# Editing a nanobody against a Branchiibius polyketide cyclase

An arginine projects from a helix of the Branchiibius polyketide cyclase, with valine and histidine nearby and a cluster of aspartates further along the chain. This surface is the target of a 113-residue nanobody.

Target sequence: MRRQVAVRGDAPLEVAWHRYVDLDAWPDWSPQIRGVLCDQRTLAPGLRGTVQGLLGVGVPFEVLSVDTAARQWVWRASLLGSAVEMTHLLRTDGDQTVATLIAEGPAIVVLPYLPLATVALGRLTRA

Starting nanobody: DVQLVESGGGLVQPGGSLRLSCAASESISNIIMLAWYRQGPGEQRELVAVIFKGGSTYYADSVKGRFTISRDNAKNMVYLLMSNLRPEDTAVYYCNRGLWGPWGQGTQVTVSS

A model of the two together, with the target as the first chain:
């Protein structure tokens, strides 16, 4: 299953981009994330770690690509052998920034993720 | 969690200058971005300036050319140098990591006409 959501907000594109890049910031704009267990704190290709979610759920992840010029990055998260690949894009549209998420994986993972991601992207793009 | 404490606000005349300080409880050398926000009377909080780890900056159009953000990683300090102040710059100023919160107490800047 492949689904896409897009959210717009008033944050400058470079500000929104660095909210993705700073793993220490993830709990601040994504309220369902309690923390990120990772050896490095800056987004990079091949980076591996665990997202600490609500209710003590740990979600292993790997960053597959980061393209700073295109403002695009891709990562994979796994829950009990079920994987979802997530592509994040940022672009400007007038004075606003548009954050797009493309999620691909099993429906039981993708469908519950979309409402949570939509809320998180709203906070990511808020100035 | 890094705590950020704002200071240096006060009463100034239009056209005056003021330097705000933001003291961090931990090292800021690995913090990717640091920002100043402000909230005027009856207004929504707005982004004023950002400084990134690599030294690049962003300024809101309303303050561009008048305000300068800087960081001193050795002292764990962020500064906002405000010049040519106007009554519309009257606000509580907040320092954070370029996020919508959490907010400290802020520091009041009042530009009296």
């Amino acid at each position: 299953m492949r689904r896409q959501v897009a959210v717009r907000g008033d944050a400058p594109l470079e500000v929104a981009w660095h909210r993705y890049v700073d793993l220490d910031a993830w709990p601040d704009w994504s309220p369902q994330i309690r923390g990120v267990l990772c050896d490095q704190r800056t987004l990079a290709p091949g980076l591996r770690g665990t997202v600490q979610g609500l209710l003590g759920v740990g979600v292993p992840f790997e960053v597959l690509s980061v393209d700073t010029a295109a403002r695009q990055w891709v990562w994979r998260a796994s829950l009990l052998g079920s994987a979802v690949e997530m592509t994040h894009l940022l672009r400007t549209d007038g004075d606003q920034t548009v954050a797009t998420l493309i999620a691909e994986g099993p429906a039981i993972v993708v469908l519950p993720y979309l409402p949570l991601a939509t809320v998180a992207l709203g906070r990511l793009t808020r100035a | 969690d890094v705590q950020l404490v704002e200071s240096g606000g006060g009463l100034v005349q239009p056209g005056g200058s003021l330097r705000l300080s933001c003291a961090a409880s931990e090292s800021i050398s690995n913090i990717i971005m640091l920002a100043w926000y402000r909230q005027g009377p009856g207004e929504q909080r707005e982004l004023v300036a950002v400084i990134f780890k690599g030294g690049s900056t962003y300024y809101a159009d309303s303050v561009k050319g008048r305000f300068t953000i800087s960081r001193d990683n050795a002292k764990n300090m962020v500064y906002l140098l405000m010049s040519n102040l106007r009554p519309e710059d009257t606000a509580v100023y907040y320092c954070n990591r370029g996020l919508w919160g959490p907010w400290g107490q802020g520091t009041q800047v009042t530009v009296s006409s």

All structures here, and all verdicts on whether binding rises, falls or holds, are computed rather than measured. Every edit is on the binder, and each mutant is compared with the baseline, the best design so far.

## Y58H/W100R

Y58 in CDR2 rests on target P12, and W100 in CDR3 lies against target R126 and A127. Is Y58H/W100R a predicted gain or loss for binding?

Prediction: Seemingly a gain, and this mutant becomes the baseline.

H58 keeps the P12 contact. R100 turns to the target's acidic cluster, forming salt bridges with D22 and D28 and a hydrogen bond to the D24 backbone. Binder L99 takes over the tryptophan's contacts, while binder R97 loses its bridge to D22. Charge pairing plausibly helps, though neither edit is tested alone.

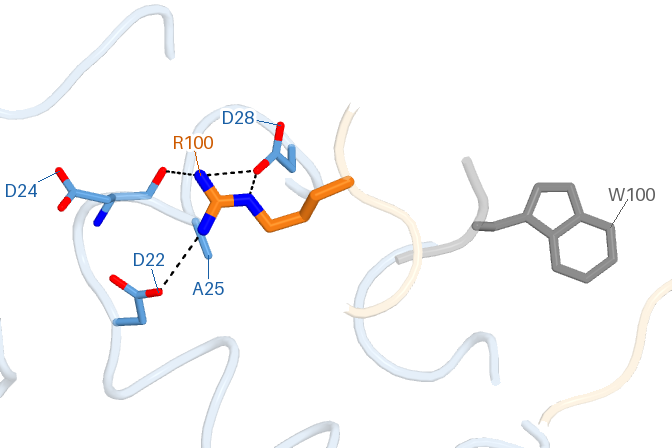
W100R, with the old binder laid onto the new pose, shows the old side chain in gray, the new in orange and target D22, D24, A25 and D28 in blue. In every panel, a dashed line is a polar contact in that particular model; some don't hold up in repeat predictions, and the text doesn't count them.

## G98Q/R100V

In CDR3, the G98 backbone hydrogen-bonds to target R19, and R100 engages the aspartates. Does G98Q/R100V give better predicted affinity than the baseline has?

Prediction: No, far poorer affinity.

No reliable pose emerges. Valine cannot form salt bridges, and glutamine may crowd a turn suited to glycine, but both explanations are conjecture.

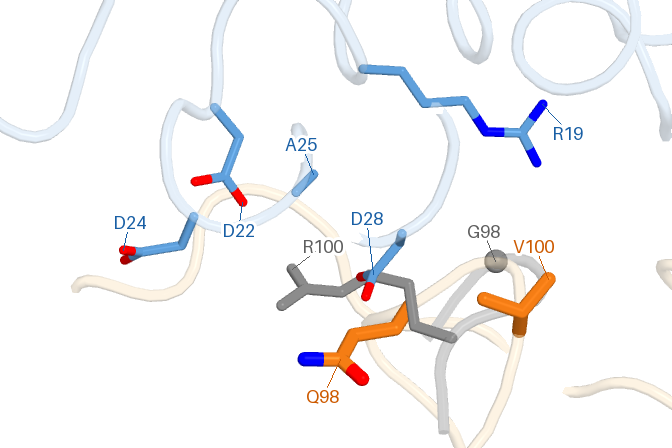
G98Q/R100V is shown with target R19, D22, D24 and D28.

## M33E

M33 in CDR1 touches target V15. How does modelled binding shift, if at all, with M33E?

Prediction: It shifts upward, and M33E is carried forward.

E33 forms a salt bridge with target R19, which probably rewards an opposite charge more than V15 rewards a nonpolar neighbour. The pose also moves: binder I32 reaches target D24 and A25, binder K53 pairs with D24, and binder G98 gives up its hydrogen bond.

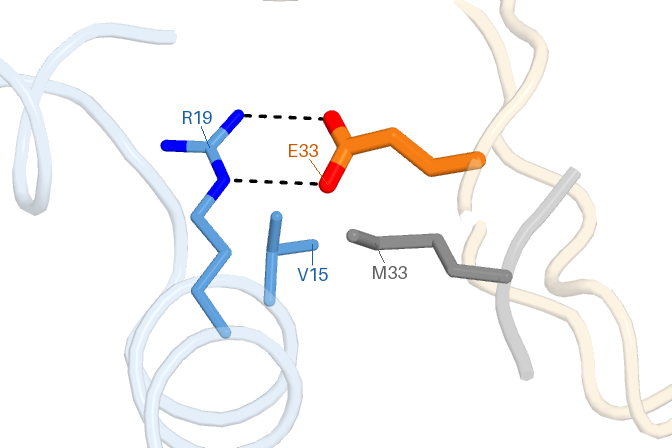
M33E is shown with target V15 and R19.

## L99M

L99 in CDR3 sits among target R19, D28, W29, R123 and R126. What is the expected effect of L99M on binding?

Prediction: Neutral, with binding essentially unaltered. The baseline keeps L99.

M99 still touches target R19, D28 and W29, and its backbone hydrogen-bonds to R126. Binder K53 loses its bridge to target D24, so gains and losses may cancel.

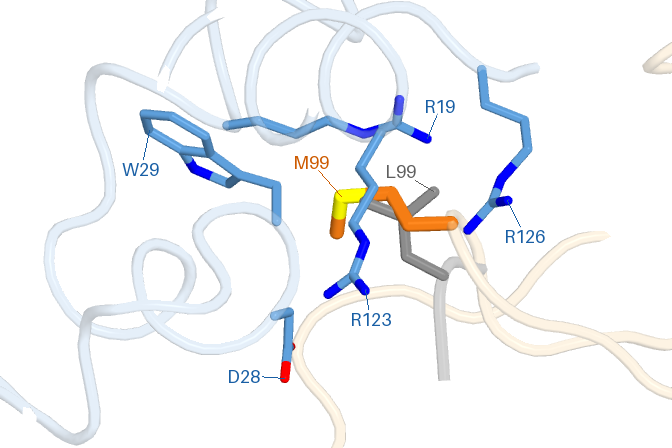
L99M is shown with target R19, D28, W29, R123 and R126.

## I32P/L99A

I32 in CDR1 contacts target D22, D24 and A25, while L99 retains its broad footprint. Is I32P/L99A expected to bind less well than the baseline?

Prediction: No, it should bind better, and both edits are kept.

P32 lies against target D24 and A25, and A99 touches only target R126. New salt bridges join binder K53 to target D22 and binder R97 to target D28. A stiffer CDR1 or a slimmer CDR3 may let these charges meet, but the two effects cannot be separated.

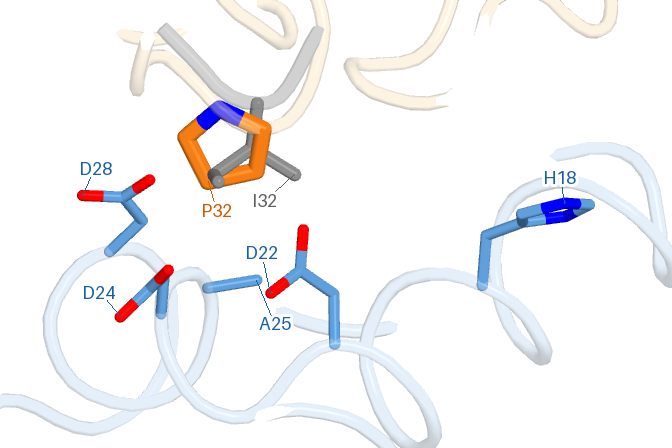
I32P is shown with target D22, D24, A25 and D28.

## F52V

F52 in CDR2 covers target V15 and H18. Would you expect F52V to be a gain or a loss for binding?

Prediction: Seemingly a loss, so F52 stays.

V52 reaches only H18. Binder V50 picks up target V15, but apparently cannot make up for a broad ring spanning both helix residues.

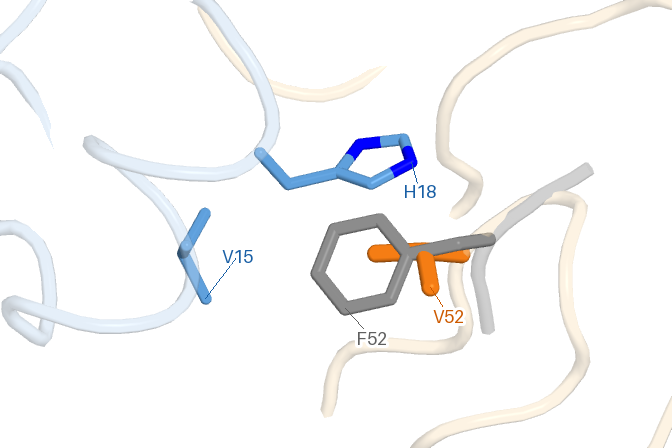
F52V is shown with target V15 and H18.

## P32G

P32 nestles against target D24 and A25. Does P32G improve on the baseline's computed affinity?

Prediction: No, affinity is much poorer, and proline remains.

G32 merely grazes target D22. Glycine removes the ring's contact surface and frees the backbone, which likely makes the loop costlier to hold in place.

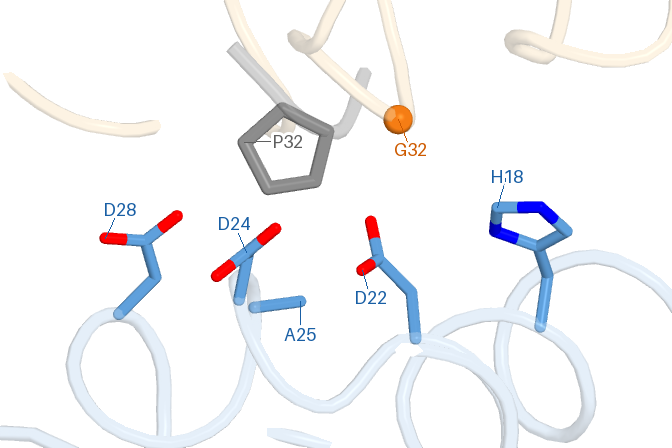
P32G is shown with target D22, D24 and A25.

## P32L/R97M

P32 touches target D24 and A25, and R97 in CDR3 pairs with target D28. Which way, if any, does predicted binding move with P32L/R97M?

Prediction: It moves sharply downward, and neither edit is kept.

The binder cannot be placed with confidence, so no contacts explain the result. Losing proline's rigidity, arginine's charge or both could be responsible.

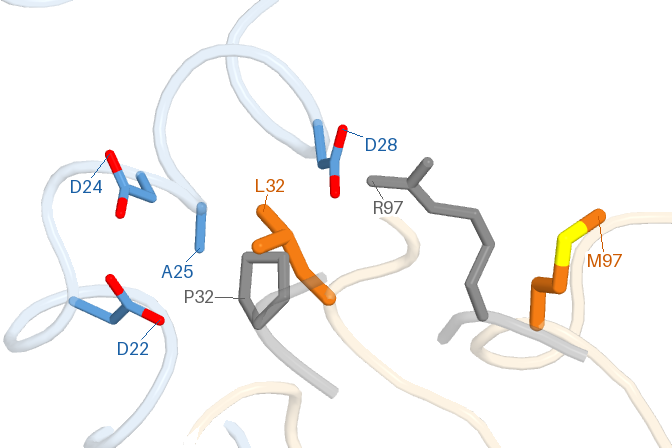
P32L/R97M is shown with target D22, D24, A25 and D28.

## E33D/R97Q

E33 and R97 form salt bridges with target R19 and D28, respectively. How would you characterise the modelled effect of E33D/R97Q?

Prediction: Strongly unfavourable. Binding suffers, and the baseline stands.

D33 still pairs with R19, but Q97 finds no lasting partner. The missing bridge to D28 is a likely cause, although the shorter acid at position 33 may also contribute.

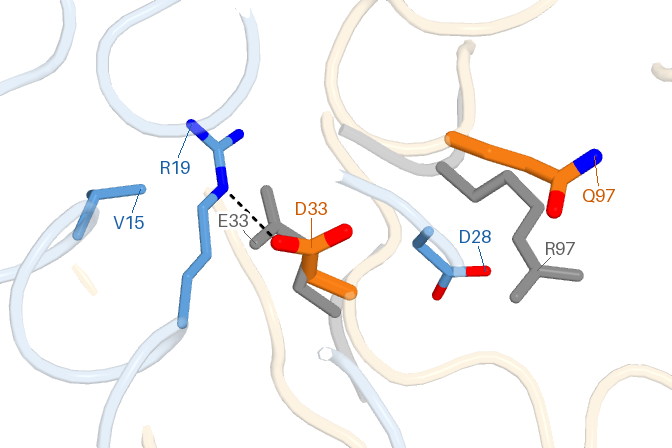
E33D/R97Q is shown with target V15, R19 and D28.

## F52Y/S56Q

F52 spans target V15 and H18, while S56, also in CDR2, just brushes H18. Would F52Y/S56Q be predicted to bind less well than the baseline?

Prediction: Yes, less well, so both edits are dropped.

Y52 keeps H18 but loses V15, and Q56 makes no persistent contact. The added hydroxyl may displace the ring from its nonpolar seat, though glutamine's share is unknown.

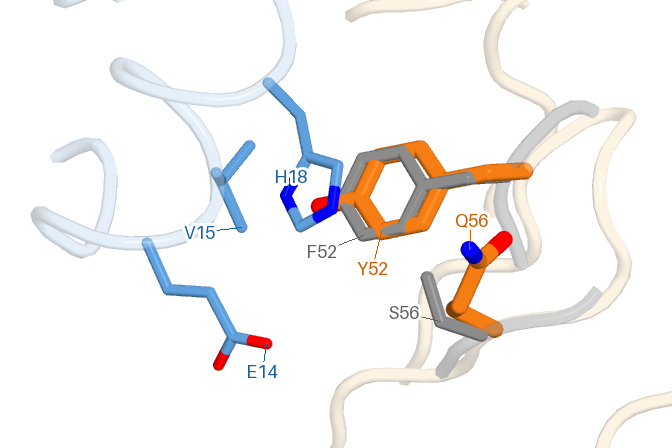
F52Y/S56Q is shown with target E14, V15 and H18.

## F52L/H58L

H58 leans on target P12 and V15, beside F52 on target V15 and H18. Is F52L/H58L a gain or a loss for computed binding?

Prediction: Seemingly a large loss, leaving the baseline unchanged.

L52 touches only H18, and L58 lies against the target's charged E14. Both positions let go of V15. Binder V50 now touches it, but the two flat rings seem to fit this patch better than branched chains do.

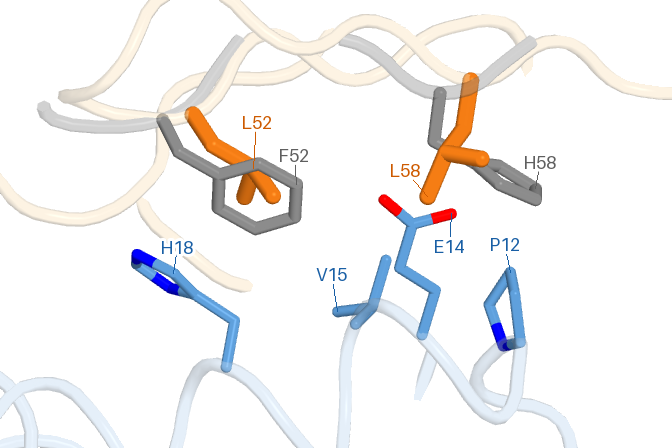
F52L/H58L is shown with target P12, E14, V15 and H18.

## E33W/T57N

E33 pairs with target R19, and T57 in CDR2 scarcely reaches target E14. Does E33W/T57N give better expected affinity than the baseline has?

Prediction: No, far poorer affinity, and the mutant is set aside.

W33 settles on target P12, V15 and A127, while N57 has no stable contact. The pose shifts, taking binder P32 off target D24 and A25 and bringing binder R100 to target D10. Trading a salt bridge for bulk probably drives this rearrangement.

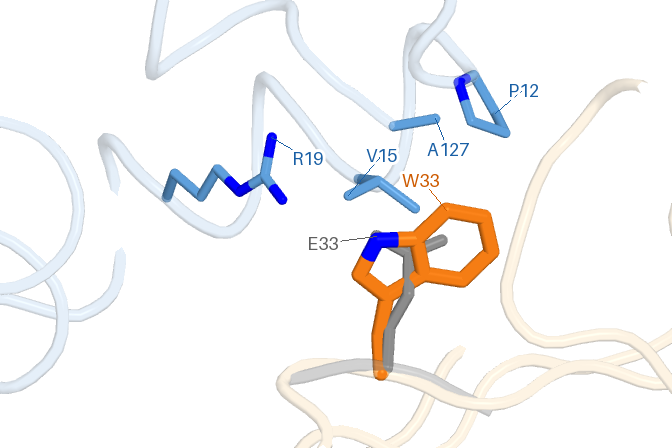
E33W, with the old binder laid onto the new pose, is shown with target P12, V15, R19 and A127.

## F52I/A99R

F52 rests on target V15 and H18, and A99 on target R126. How, if at all, does F52I/A99R shift predicted binding?

Prediction: It shifts downward, and the baseline holds.

I52 retains only H18. R99 hydrogen-bonds to the backbone of target A127 but brings positive charge close to R126, and binder Y37 and L47 lose their packing against target A127 and P12, respectively. Poorer packing and repulsion could each contribute.

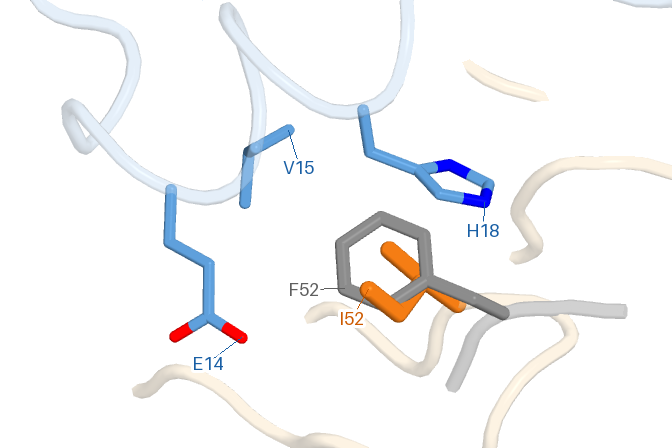
F52I is shown with target E14, V15 and H18.

## P32T/E33D

P32 sits against target D24 and A25, next to E33 and its bridge to target R19. What effect is P32T/E33D computed to have on binding?

Prediction: A very unfavourable one, so neither edit is adopted.

T32 keeps A25 and hydrogen-bonds to target D28, but leaves D24. D33 preserves the bridge while lying near the negative D28. That repulsion, a looser loop or both may explain the drop.

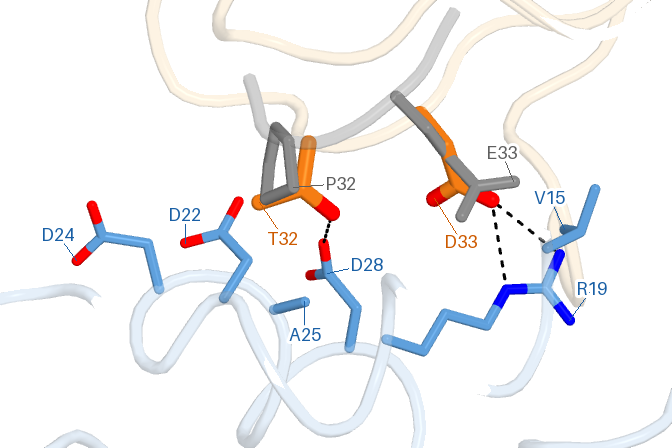
P32T/E33D is shown with target R19, D24, A25 and D28.

## F52R/G98D

F52 covers target V15 and H18, while G98 now only skims target R19. Would modelled binding be weaker for F52R/G98D than for the baseline?

Prediction: Yes, much weaker, and both edits are discarded.

The binder adopts a different pose. R52 forms salt bridges with target D22 and D28 but abandons V15 and approaches the positive R19, while D98 touches target A127. The new bridges apparently do not repay the loss of the earlier arrangement.

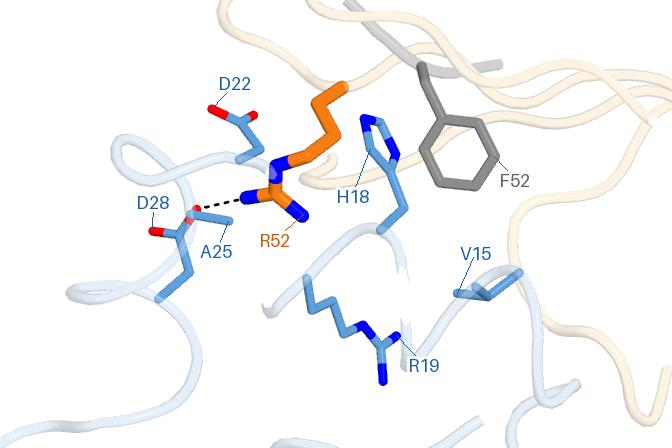
F52R is shown with target V15, H18, R19, D22 and D28.

## F52G

Glycine at position 52 removes the whole side chain that lies on target V15 and H18. Is F52G a predicted gain or loss?

Prediction: Seemingly a heavy loss, so phenylalanine is retained.

There is no dependable pose to inspect. The drop exceeds that of F52V, suggesting that even partial coverage of this helix is worth something.

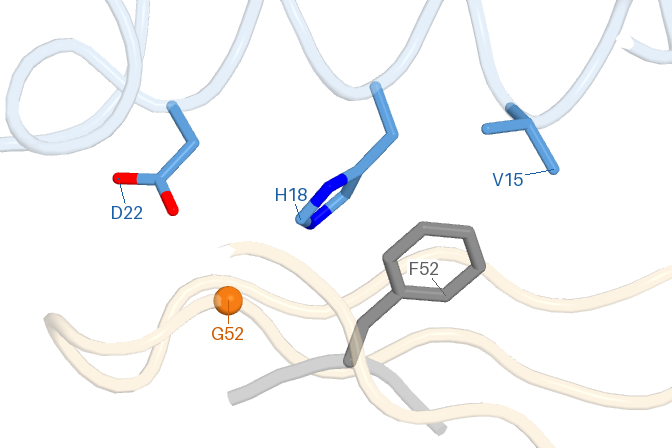
F52G is shown with target V15, H18 and D22.

## P32N

The P32 ring meets target D24 and A25. Does P32N raise predicted affinity above the baseline's?

Prediction: No, affinity falls steeply, and P32 stays.

N32 hydrogen-bonds to target D22 and keeps A25, but loses D24. Binder K53 also loses its bridge to D22. The new hydrogen bond seems a poor exchange for that bridge and proline's backbone restraint.

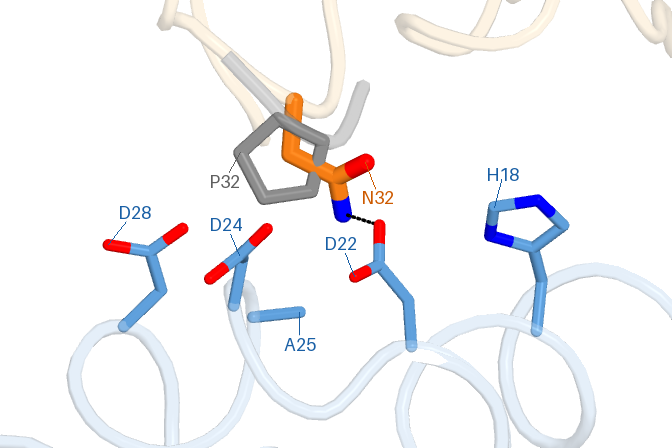
P32N is shown with target D22, D24 and A25.

## S56E

S56 makes only glancing contact with target H18. How would you describe the expected effect of S56E on binding?

Prediction: Neutral, with binding about the same. The baseline keeps S56.

E56 lies against H18 and hydrogen-bonds to it, but also approaches target E14. Repulsion between the two acids may offset the new contact.

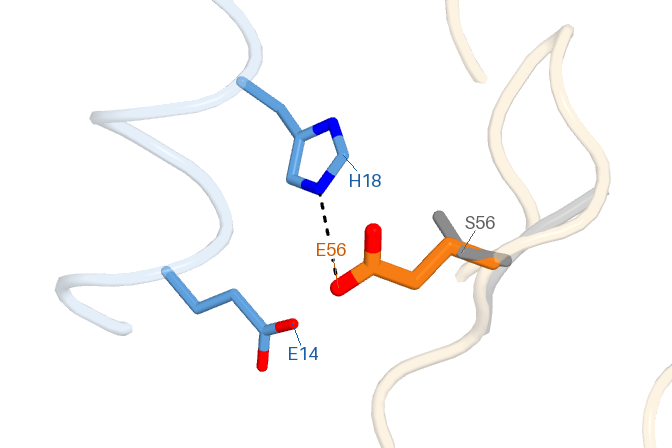
S56E is shown with target E14 and H18.

## The final design and what the target wants

The best design is I32P/M33E/Y58H/L99A/W100R. It is predicted to bind far better than the starting nanobody, and its interface is modelled with confidence.

Final sequence: DVQLVESGGGLVQPGGSLRLSCAASESISNIPELAWYRQGPGEQRELVAVIFKGGSTHYADSVKGRFTISRDNAKNMVYLLMSNLRPEDTAVYYCNRGARGPWGQGTQVTVSS

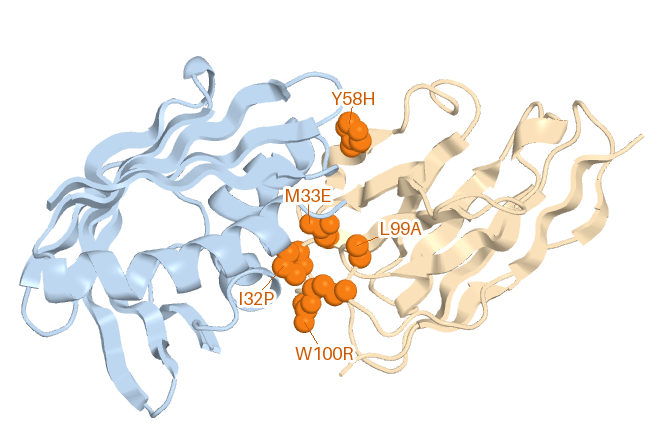
The whole final complex shows the target in pale blue and the binder in pale orange, with side chains that differ from the start as orange spheres.

The predictions favor matched charges: glutamate at binder position 33 for target R19, lysine at 53 for target D22 and D24, and arginine at 97 for target D28. Binder R100 arrives with salt bridges but ends up simply resting on D28, near the like charge of target R123, so its final contribution is uncertain.

They also favor particular shapes. Proline at binder position 32 fits target D24 and A25, and phenylalanine at 52 is the only residue tried there that spans target V15 and H18. Binder H58 covers target P12 and V15, and a small alanine suffices at 99, beside target R126. In the binder's framework, the unedited Y37 hydrogen-bonds to the backbone of target A127, and L47 touches target P12.

The predictions argue against replacing binder P32 or F52. With less certainty, because those edits come in pairs, they also discourage removing the charges at 33, 97 or 100, shortening E33 or enlarging G98. An added hydrogen bond appears to offer little when it costs a salt bridge or brings like charges together.